The binder covers a mostly greasy surface on the target, built from loops and one helix. Isoleucines and a leucine make up much of it, a tryptophan stands at one side, and a lysine adds positive charge. One loop also offers its backbone for strand-like pairing. The target is a thioredoxin-like fold domain-containing protein from the archaeon Caldivirga, possibly one domain of a longer chain. The binder is a nanobody, a single antibody domain that makes contact mainly through its CDR loops.

Everything said here about structure or binding is computed, not measured at a bench.

Target sequence: MEVIVITASWDVHLGFIKYHCRRLLRKGIPCEVTMINNNDAKELLIKYGVKNGIIRIPTVLVLSKNGVNVIDVYQLRSL
Starting nanobody: EVQLVESGGGLVQPGGSLRLSCAASGRTSSIFVMAWFRQAPGQEREFVAGILVRDDFTLYADSVRGRFTNSRDNSKNTLYLQMNSLRAEDTAVYYCAAFRSPGGTVRLIASSFDYWGQGTLVTVSS

Backbone model:
Amino acid sequence: MEVIVITASWDVHLGFIKYHCRRLLRKGIPCEVTMINNNDAKELLIKYGVKNGIIRIPTVLVLSKNGVNVIDVYQLRSL
Amino acid sequence: EVQLVESGGGLVQPGGSLRLSCAASGRTSSIFVMAWFRQAPGQEREFVAGILVRDDFTLYADSVRGRFTNSRDNSKNTLYLQMNSLRAEDTAVYYCAAFRSPGGTVRLIASSFDYWGQGTLVTVSS
Repeated sequence: MEVIVITASWDVHLGFIKYHCRRLLRKGIPCEVTMINNNDAKELLIKYGVKNGIIRIPTVLVLSKNGVNVIDVYQLRSL
Repeated sequence: EVQLVESGGGLVQPGGSLRLSCAASGRTSSIFVMAWFRQAPGQEREFVAGILVRDDFTLYADSVRGRFTNSRDNSKNTLYLQMNSLRAEDTAVYYCAAFRSPGGTVRLIASSFDYWGQGTLVTVSS
């Protein structure tokens, strides 16, 4: 299991994201926080975090053998 | 404290092109999102194109993808909409909009936007 969080410097959830991503790393779960101005992050955001004119910032992806799941940012706490 | 002024609307034949401008003034450093909306007679305002200004991330409505292009000049005070391959259904009043939302989910719907221009009419007709 690997976690990718796509966010922006102005995201009010940044503190929450950084705290829980660090917690996941201590548990041996890879967790990356990437900013939308990164070109690879833009592609992921378009694919998983944009629907009908709604851009989800942050977009939280859980990657596993079974594919990619999009979860709510507050679900980071439950991982 | 942010003013938006659209220009560049007019009458154009189907298949033609038009370039809209949105000049922003006032406290523009606080703007996070700028967008174009349009409203045809009897319709709700619909999202056309938007840019997350500080992230240079542009999104288009499906109906205009591949035909319309957002861009900004180096001053970052003017948003442009290049409209190519225009169709009759593109006829609408085009509005520039902006908001300073605190962050999190960005919803490119009319109710999310704090500032609006007065609109510029685009008519696509034979």

Numbering runs sequentially along each chain and follows no antibody scheme. In the starting model, binder Phe57 (CDR2) fills a patch made by target Ile36, Lys42, Leu45, Ile46 and Ile55, while binder Leu59 sits against Val50 and Ile55. Binder Phe32 (CDR1) and Val106 (CDR3) lie against target Trp10, which also takes a hydrogen bond from the binder's Asp55. The backbone of binder Asp56 bonds to Lys42. In CDR3, binder Thr105, Val106 and Leu108 pair backbone to backbone with target Ile57, Ile55 and Gly53, and Arg107 rests on Ile54. This design is the first current lead.

## Trial 1: Leu108 to His

The mutation is p.Leu108His, in CDR3. Leu108 lies against target Gly53 and Ile55 and pairs with Gly53 through its backbone.

Log: p.Leu108His vs the current lead -> predicted worse. The lead stays. His108 has no reliably modelled position, so its contacts cannot be read. A likely reason is that a polar ring suits the greasy Ile55 less well than leucine does.

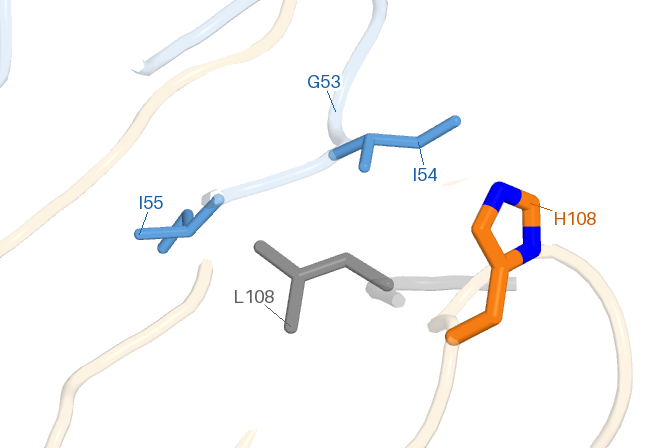
Close-up of p.Leu108His laid onto the earlier design's pose, with the old side chain gray, the new one orange and target Gly53, Ile54 and Ile55 blue. Here and below, any dashes link polar atoms that lie close in one sampled model; a bond that most other predictions lack is treated as absent in the text.

## Trial 2: Val106 to Glu

The mutation is p.Val106Glu, in CDR3. Val106 rests on target Trp10 and shares a backbone-to-backbone hydrogen bond with Ile55.

Note re p.Val106Glu: predicted to weaken affinity for the target. It is not carried forward. The model does not place Glu106 with confidence. Probably a negative charge is poorly matched to the hydrophobic surroundings that valine occupies.

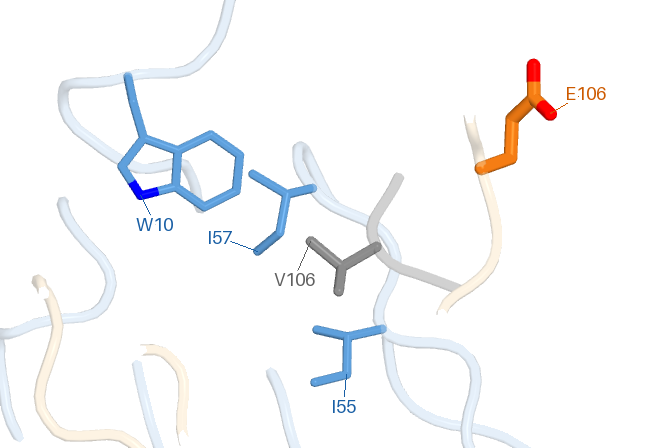
Close-up of p.Val106Glu laid onto the earlier design's pose, with target Trp10, Ile55 and Ile57.

## Trial 3: Phe57 to Ser

The mutation is p.Phe57Ser, in CDR2. Phe57 covers target Ile36, Lys42, Leu45, Ile46 and Ile55, the widest set of contacts any binder residue makes.

Checked p.Phe57Ser in silico; it looks like a binder downgrade, and the current lead holds. No dependable placement is available for Ser57. Serine is small and polar, so it presumably leaves much of this greasy patch uncovered.

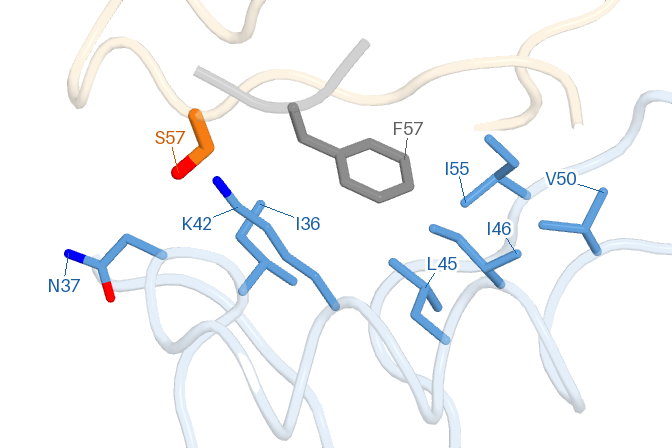
Close-up of p.Phe57Ser, with target Ile36, Asn37, Lys42, Leu45, Ile46, Val50 and Ile55.

## Trial 4: Phe57 to Tyr

The mutation is p.Phe57Tyr, at the same CDR2 position. Phe57 still covers Ile36, Lys42, Leu45, Ile46 and Ile55 of the target.

Entry type: variant. Change: p.Phe57Tyr. Verdict: predicted destabilizing for binding. The lead remains as it was. Tyr57 is not confidently placed either. Tyrosine keeps the aromatic ring, so the added polar hydroxyl is the likelier problem on a patch this greasy.

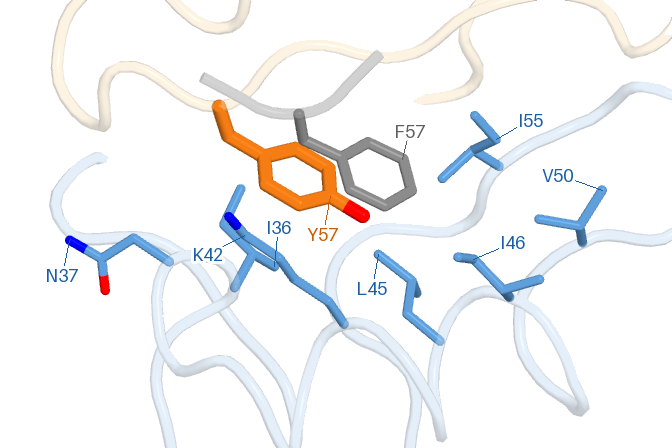
Close-up of p.Phe57Tyr, with target Ile36, Asn37, Lys42, Leu45, Ile46, Val50 and Ile55.

## Trial 5: Leu52 to Gln

The mutation is p.Leu52Gln, in CDR2. Leu52 makes only slight contact with target Trp10, Ile36 and Ile55.

Log: p.Leu52Gln vs the current lead -> predicted worse. It is set aside. The position of Gln52 is too uncertain to interpret. One plausible reason is the cost of putting a polar amide among hydrophobic side chains.

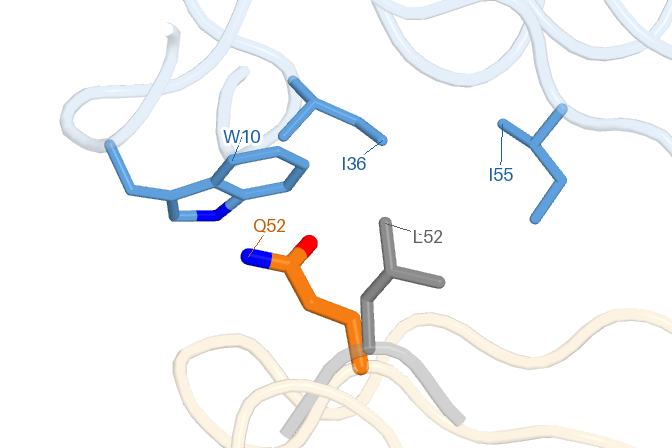
Close-up of p.Leu52Gln laid onto the earlier design's pose, with target Trp10, Ile36 and Ile55.

## Trial 6: Thr105 to Asp

The mutation is p.Thr105Asp, in CDR3. Thr105 pairs with target Ile57 through its backbone, and its side chain has no listed contact.

Note re p.Thr105Asp: predicted to improve affinity for the target by a wide margin. It becomes the current lead. Asp105 keeps the backbone pairing, adds a side-chain hydrogen bond to the backbone of Ile57, and rests against Ile54 and Arg56. Binder Gly103 gains a backbone pairing with Val12, while Phe57 loses its contact with Ile36. The new side-chain bond, with a negative charge near Arg56, probably accounts for much of the gain.

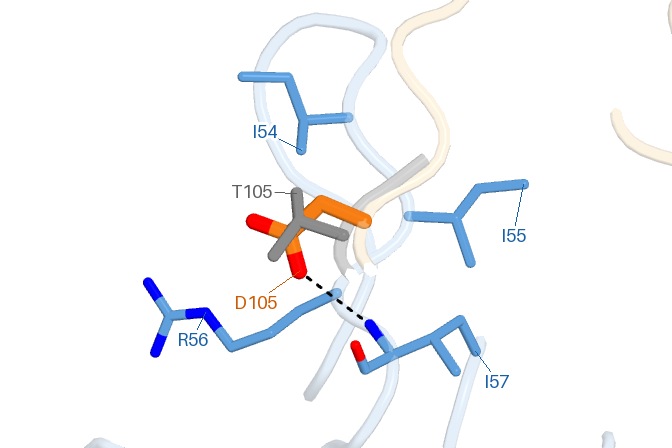
Close-up of p.Thr105Asp, with target Ile54, Ile55, Arg56 and Ile57.

## Trial 7: Asp105 to Glu

The mutation is p.Asp105Glu. In the lead, Asp105 touches target Ile54 and Arg56 and bonds to Ile57 through both backbone and side chain.

Checked p.Asp105Glu in silico; it looks like a large binder downgrade, and Asp105 stays. Glu105 forms a salt bridge with Arg56, but both bonds to Ile57 disappear, as does the Gly103 pairing with Val12. The longer acid seems to trade a well-connected position for a single charge contact.

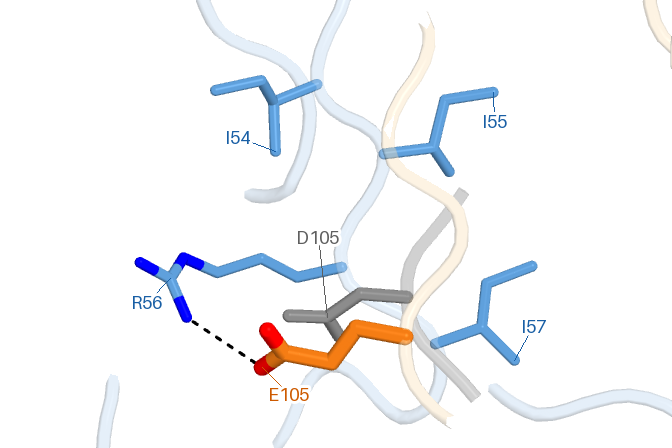
Close-up of p.Asp105Glu, with target Ile54, Ile55, Arg56 and Ile57.

## Trial 8: Ser101 to Arg

The mutation is p.Ser101Arg, in CDR3. Ser101 only grazes target Trp10.

Entry type: variant. Change: p.Ser101Arg. Verdict: predicted neutral for binding. With no clear difference, the lead keeps Ser101. Arg101 lies against Trp10, and binder Asp56 gains a salt bridge with Lys42. These extra contacts do not translate into a predicted gain, and the model does not show why.

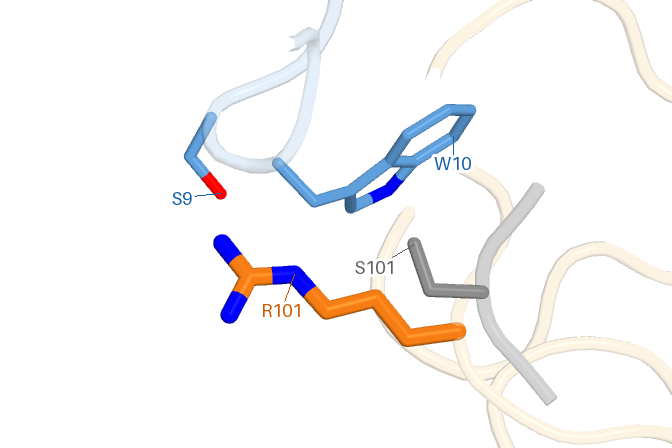
Close-up of p.Ser101Arg, with target Ser9 and Trp10.

## Trial 9: Leu59 to Phe

The mutation is p.Leu59Phe, in CDR2. In the lead, Leu59 sits against target Val50.

Log: p.Leu59Phe vs the current lead -> predicted far worse. The lead is unchanged. Phe59 contacts Ile55 instead of Val50, and Asp105 loses its backbone pairing with Ile57. The bulkier ring may disturb the fit between the two surfaces.

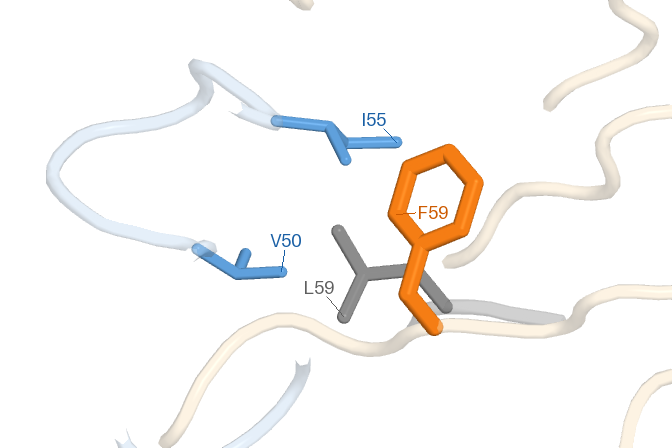
Close-up of p.Leu59Phe, with target Val50 and Ile55.

## Trial 10: Leu59 to Gly

The mutation is p.Leu59Gly. Leu59 again starts out against target Val50.

Note re p.Leu59Gly: predicted to weaken affinity for the target severely. Leu59 is retained. Gly59 has no trustworthy pose, but glycine has no side chain with which to replace leucine's greasy contact, which is the probable reason.

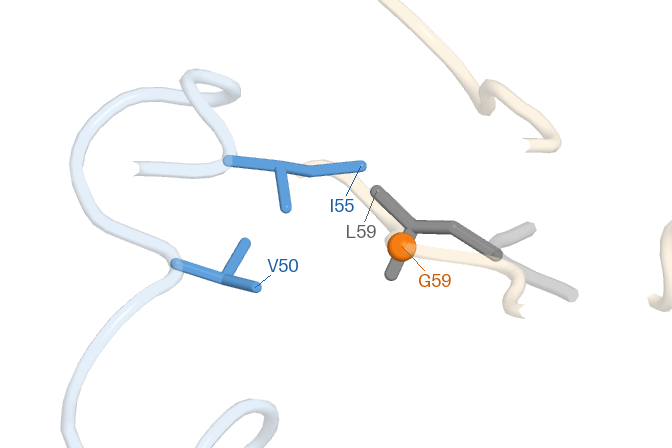
Close-up of p.Leu59Gly, with target Val50 and Ile55.

## Trial 11: Gly103 to Ile

The mutation is p.Gly103Ile, in CDR3. Gly103 pairs backbone to backbone with target Val12.

Checked p.Gly103Ile in silico; it looks like a binder downgrade, so the lead keeps glycine. Ile103 holds no lasting contact with the target. Val106 gains contact with Trp10, but the backbone pairings of residue 103 with Val12 and of Asp105 with Ile57 are both lost. A bulky side chain may not fit where glycine does.

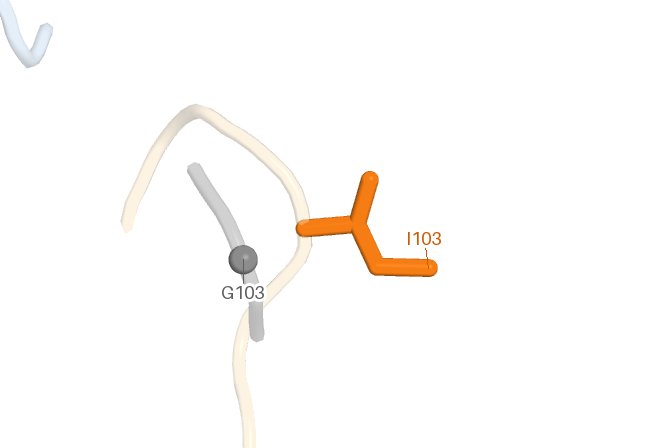
Close-up of p.Gly103Ile with the old binder laid onto the new pose; no target residue is close enough to be drawn.

## Trial 12: Asp55 to Trp

The mutation is p.Asp55Trp, in CDR2. Asp55 hydrogen-bonds to target Trp10 and rests on Ile36.

Entry type: variant. Change: p.Asp55Trp. Verdict: predicted strongly destabilizing for binding. It is not adopted. Trp55 lies against Trp10 and Ile36, its backbone bonds to Lys42, and the backbone of Gly104 bonds to Trp10. The acid's own bond to Trp10 is gone, which may contribute, but the contacts do not explain so large a drop.

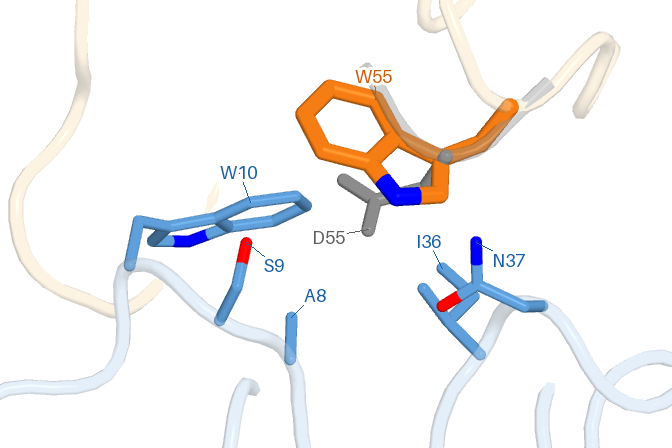
Close-up of p.Asp55Trp, with target Ala8, Ser9, Trp10, Ile36 and Asn37.

## Trial 13: Gly103 to Pro

The mutation is p.Gly103Pro. Gly103 is still paired with target Val12 through its backbone.

Log: p.Gly103Pro vs the current lead -> predicted far worse. Glycine stays in the lead. Pro103 has no steady contact with the target, and Asp105 also loses its backbone pairing with Ile57. Proline is rigid and has no backbone NH, so it is probably a poor substitute in a paired loop.

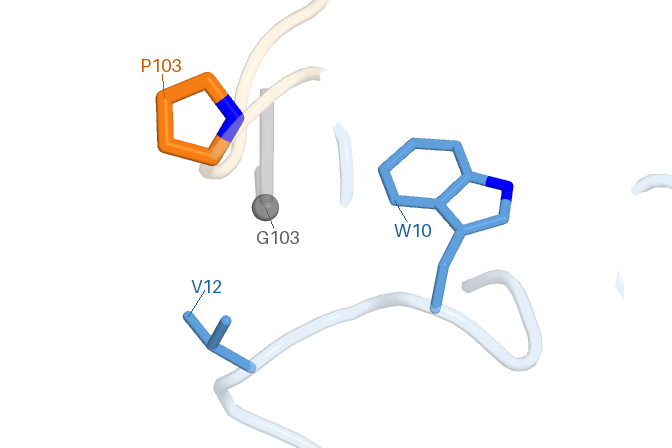
Close-up of p.Gly103Pro, with target Trp10 and Val12.

## Trial 14: Gly104 to Ala

The mutation is p.Gly104Ala, in CDR3. Gly104 comes only lightly near target Trp10, Asp11 and Ile57.

Note re p.Gly104Ala: predicted to weaken affinity for the target by a large amount. The lead does not change. Ala104 keeps faint contact with Trp10 and Ile57, while neighboring Asp105 loses its backbone pairing with Ile57. Even one added methyl group may be too much here.

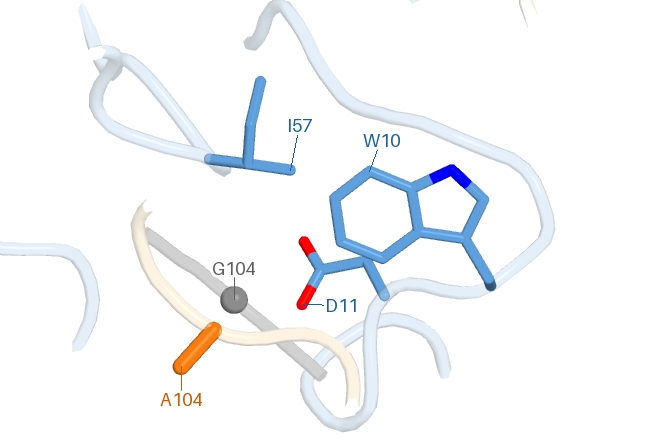
Close-up of p.Gly104Ala, with target Trp10, Asp11 and Ile57.

## Trial 15: Phe57 to Ile

The mutation is p.Phe57Ile. In the lead, Phe57 covers target Lys42, Leu45, Ile46 and Ile55.

Checked p.Phe57Ile in silico; it looks like a steep binder downgrade, and Phe57 remains. Ile57 cannot be placed with confidence. Isoleucine is greasy but smaller and not aromatic, so it probably fills the patch less completely.

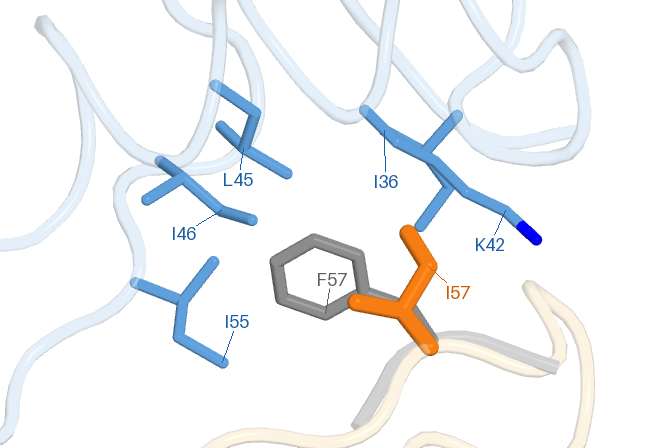
Close-up of p.Phe57Ile laid onto the earlier design's pose, with target Ile36, Lys42, Leu45, Ile46 and Ile55.

## Trial 16: Asp105 to Val

The mutation is p.Asp105Val. Asp105 contacts target Ile54 and Arg56 and makes its two kinds of hydrogen bond to Ile57.

Entry type: variant. Change: p.Asp105Val. Verdict: predicted strongly destabilizing for binding. The lead keeps its aspartate. Val105 makes only light contact with Ile55, Arg56 and Ile57. Also lost are the bonds from Asp56 to Lys42 and Gly103 to Val12, and Phe57's contact with Ile55. Valine has neither the charge nor the polar group that aspartate brings, a likely cause.

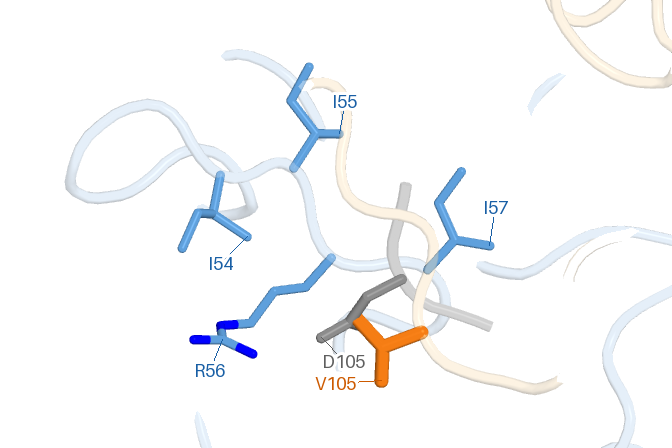
Close-up of p.Asp105Val, with target Ile54, Ile55, Arg56 and Ile57.

## Trial 17: Phe57 to Leu

The mutation is p.Phe57Leu. Phe57 lies over target Lys42, Leu45, Ile46 and Ile55.

Log: p.Phe57Leu vs the current lead -> predicted worse. Phe57 stays in place. Leu57 keeps Lys42 and Ile46 but gives up Leu45 and Ile55. The smaller side chain appears to cover less of the patch.

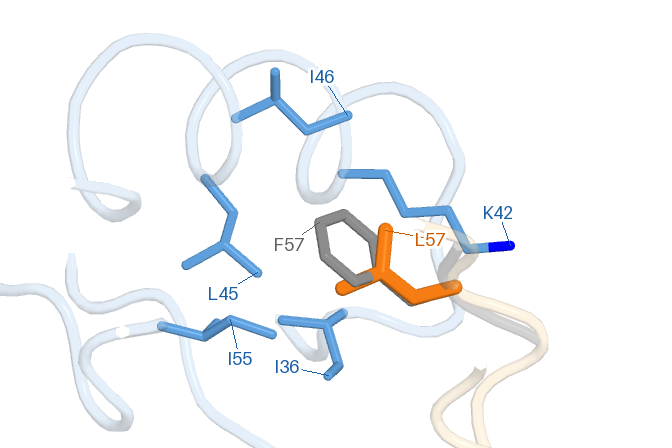
Close-up of p.Phe57Leu, with target Ile36, Lys42, Leu45, Ile46 and Ile55.

## Trial 18: Ile109 to Phe

The mutation is p.Ile109Phe, in CDR3. Ile109 has no steady contact with the target.

Note re p.Ile109Phe: predicted to improve affinity for the target. It is carried forward as the current lead. Phe109 rests on Gly53 and Ile54, and Phe57 regains Ile36. The larger aromatic ring probably helps by covering surface that isoleucine leaves untouched.

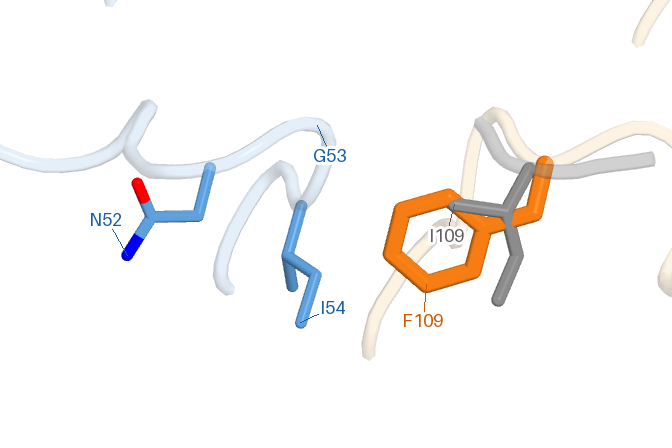
Close-up of p.Ile109Phe, with target Asn52, Gly53 and Ile54.

## Trial 19: Asp55 to Glu

The mutation is p.Asp55Glu, in CDR2. Asp55 hydrogen-bonds to target Trp10 and lies against Ile36.

Checked p.Asp55Glu in silico; it looks like a binder upgrade and becomes the current lead. Glu55 keeps both contacts, adds Ala8, and bonds to Lys42 through its backbone. The backbone of binder Arg54 also gains a bond to Asn37. The likely advantage is a slightly longer side chain that retains the acid.

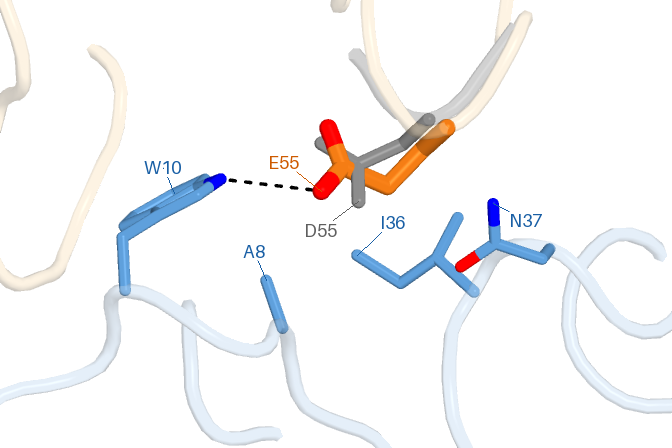
Close-up of p.Asp55Glu, with target Ala8, Trp10, Ile36 and Asn37.

## The final lead

The best design overall is the lead after trial 19. It carries p.Asp55Glu/p.Thr105Asp/p.Ile109Phe relative to the start, and is predicted to bind far better than the starting nanobody.

Final nanobody: EVQLVESGGGLVQPGGSLRLSCAASGRTSSIFVMAWFRQAPGQEREFVAGILVREDFTLYADSVRGRFTNSRDNSKNTLYLQMNSLRAEDTAVYYCAAFRSPGGDVRLFASSFDYWGQGTLVTVSS

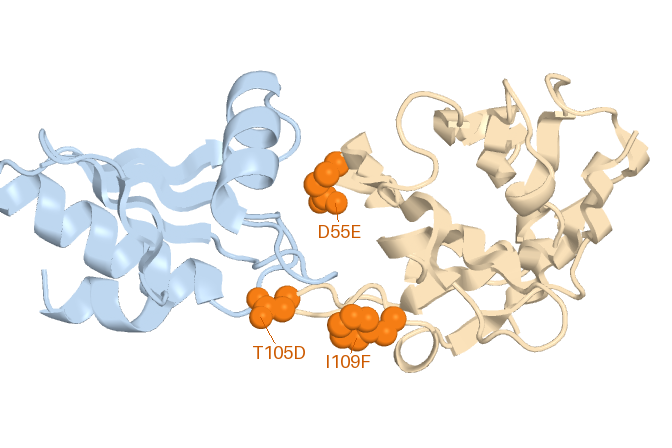
The whole final complex, with the target pale blue, the binder pale orange and the side chains that differ from the start shown as orange spheres.

## What this target wants from a binder

The predictions favor a large, purely hydrophobic aromatic at binder position 57, over target Ile36, Lys42, Leu45, Ile46 and Ile55. Ser, Tyr, Ile and Leu all fall short of Phe there. Position 59 favors leucine: both a bulkier ring and no side chain at all are predicted to cost a great deal.

Position 105 favors aspartate specifically. Glutamate keeps the charge and even reaches Arg56 but loses the bonds to Ile57, so charge alone does not seem to be enough. At position 55 an acid that bonds to Trp10 is favored, with Glu ahead of Asp and Trp far behind. Phe at 109 adds useful cover over Gly53 and Ile54.

Glycines at 103 and 104 are best left alone, since every replacement tried is predicted to hurt and to cost Asp105 its backbone pairing with Ile57. Polar or charged replacements at 52, 106 and 108 are also disfavored, though each rests on one substitution with an uncertain pose. Position 101 tolerates Arg without apparent benefit.

The broader lesson is to cover the greasy patch fully, keep the CDR3 backbone paired with the target's loop, and place acids where they can form specific hydrogen bonds. New contacts alone are a poor guide: Arg101 and Trp55 both gain some without any predicted improvement.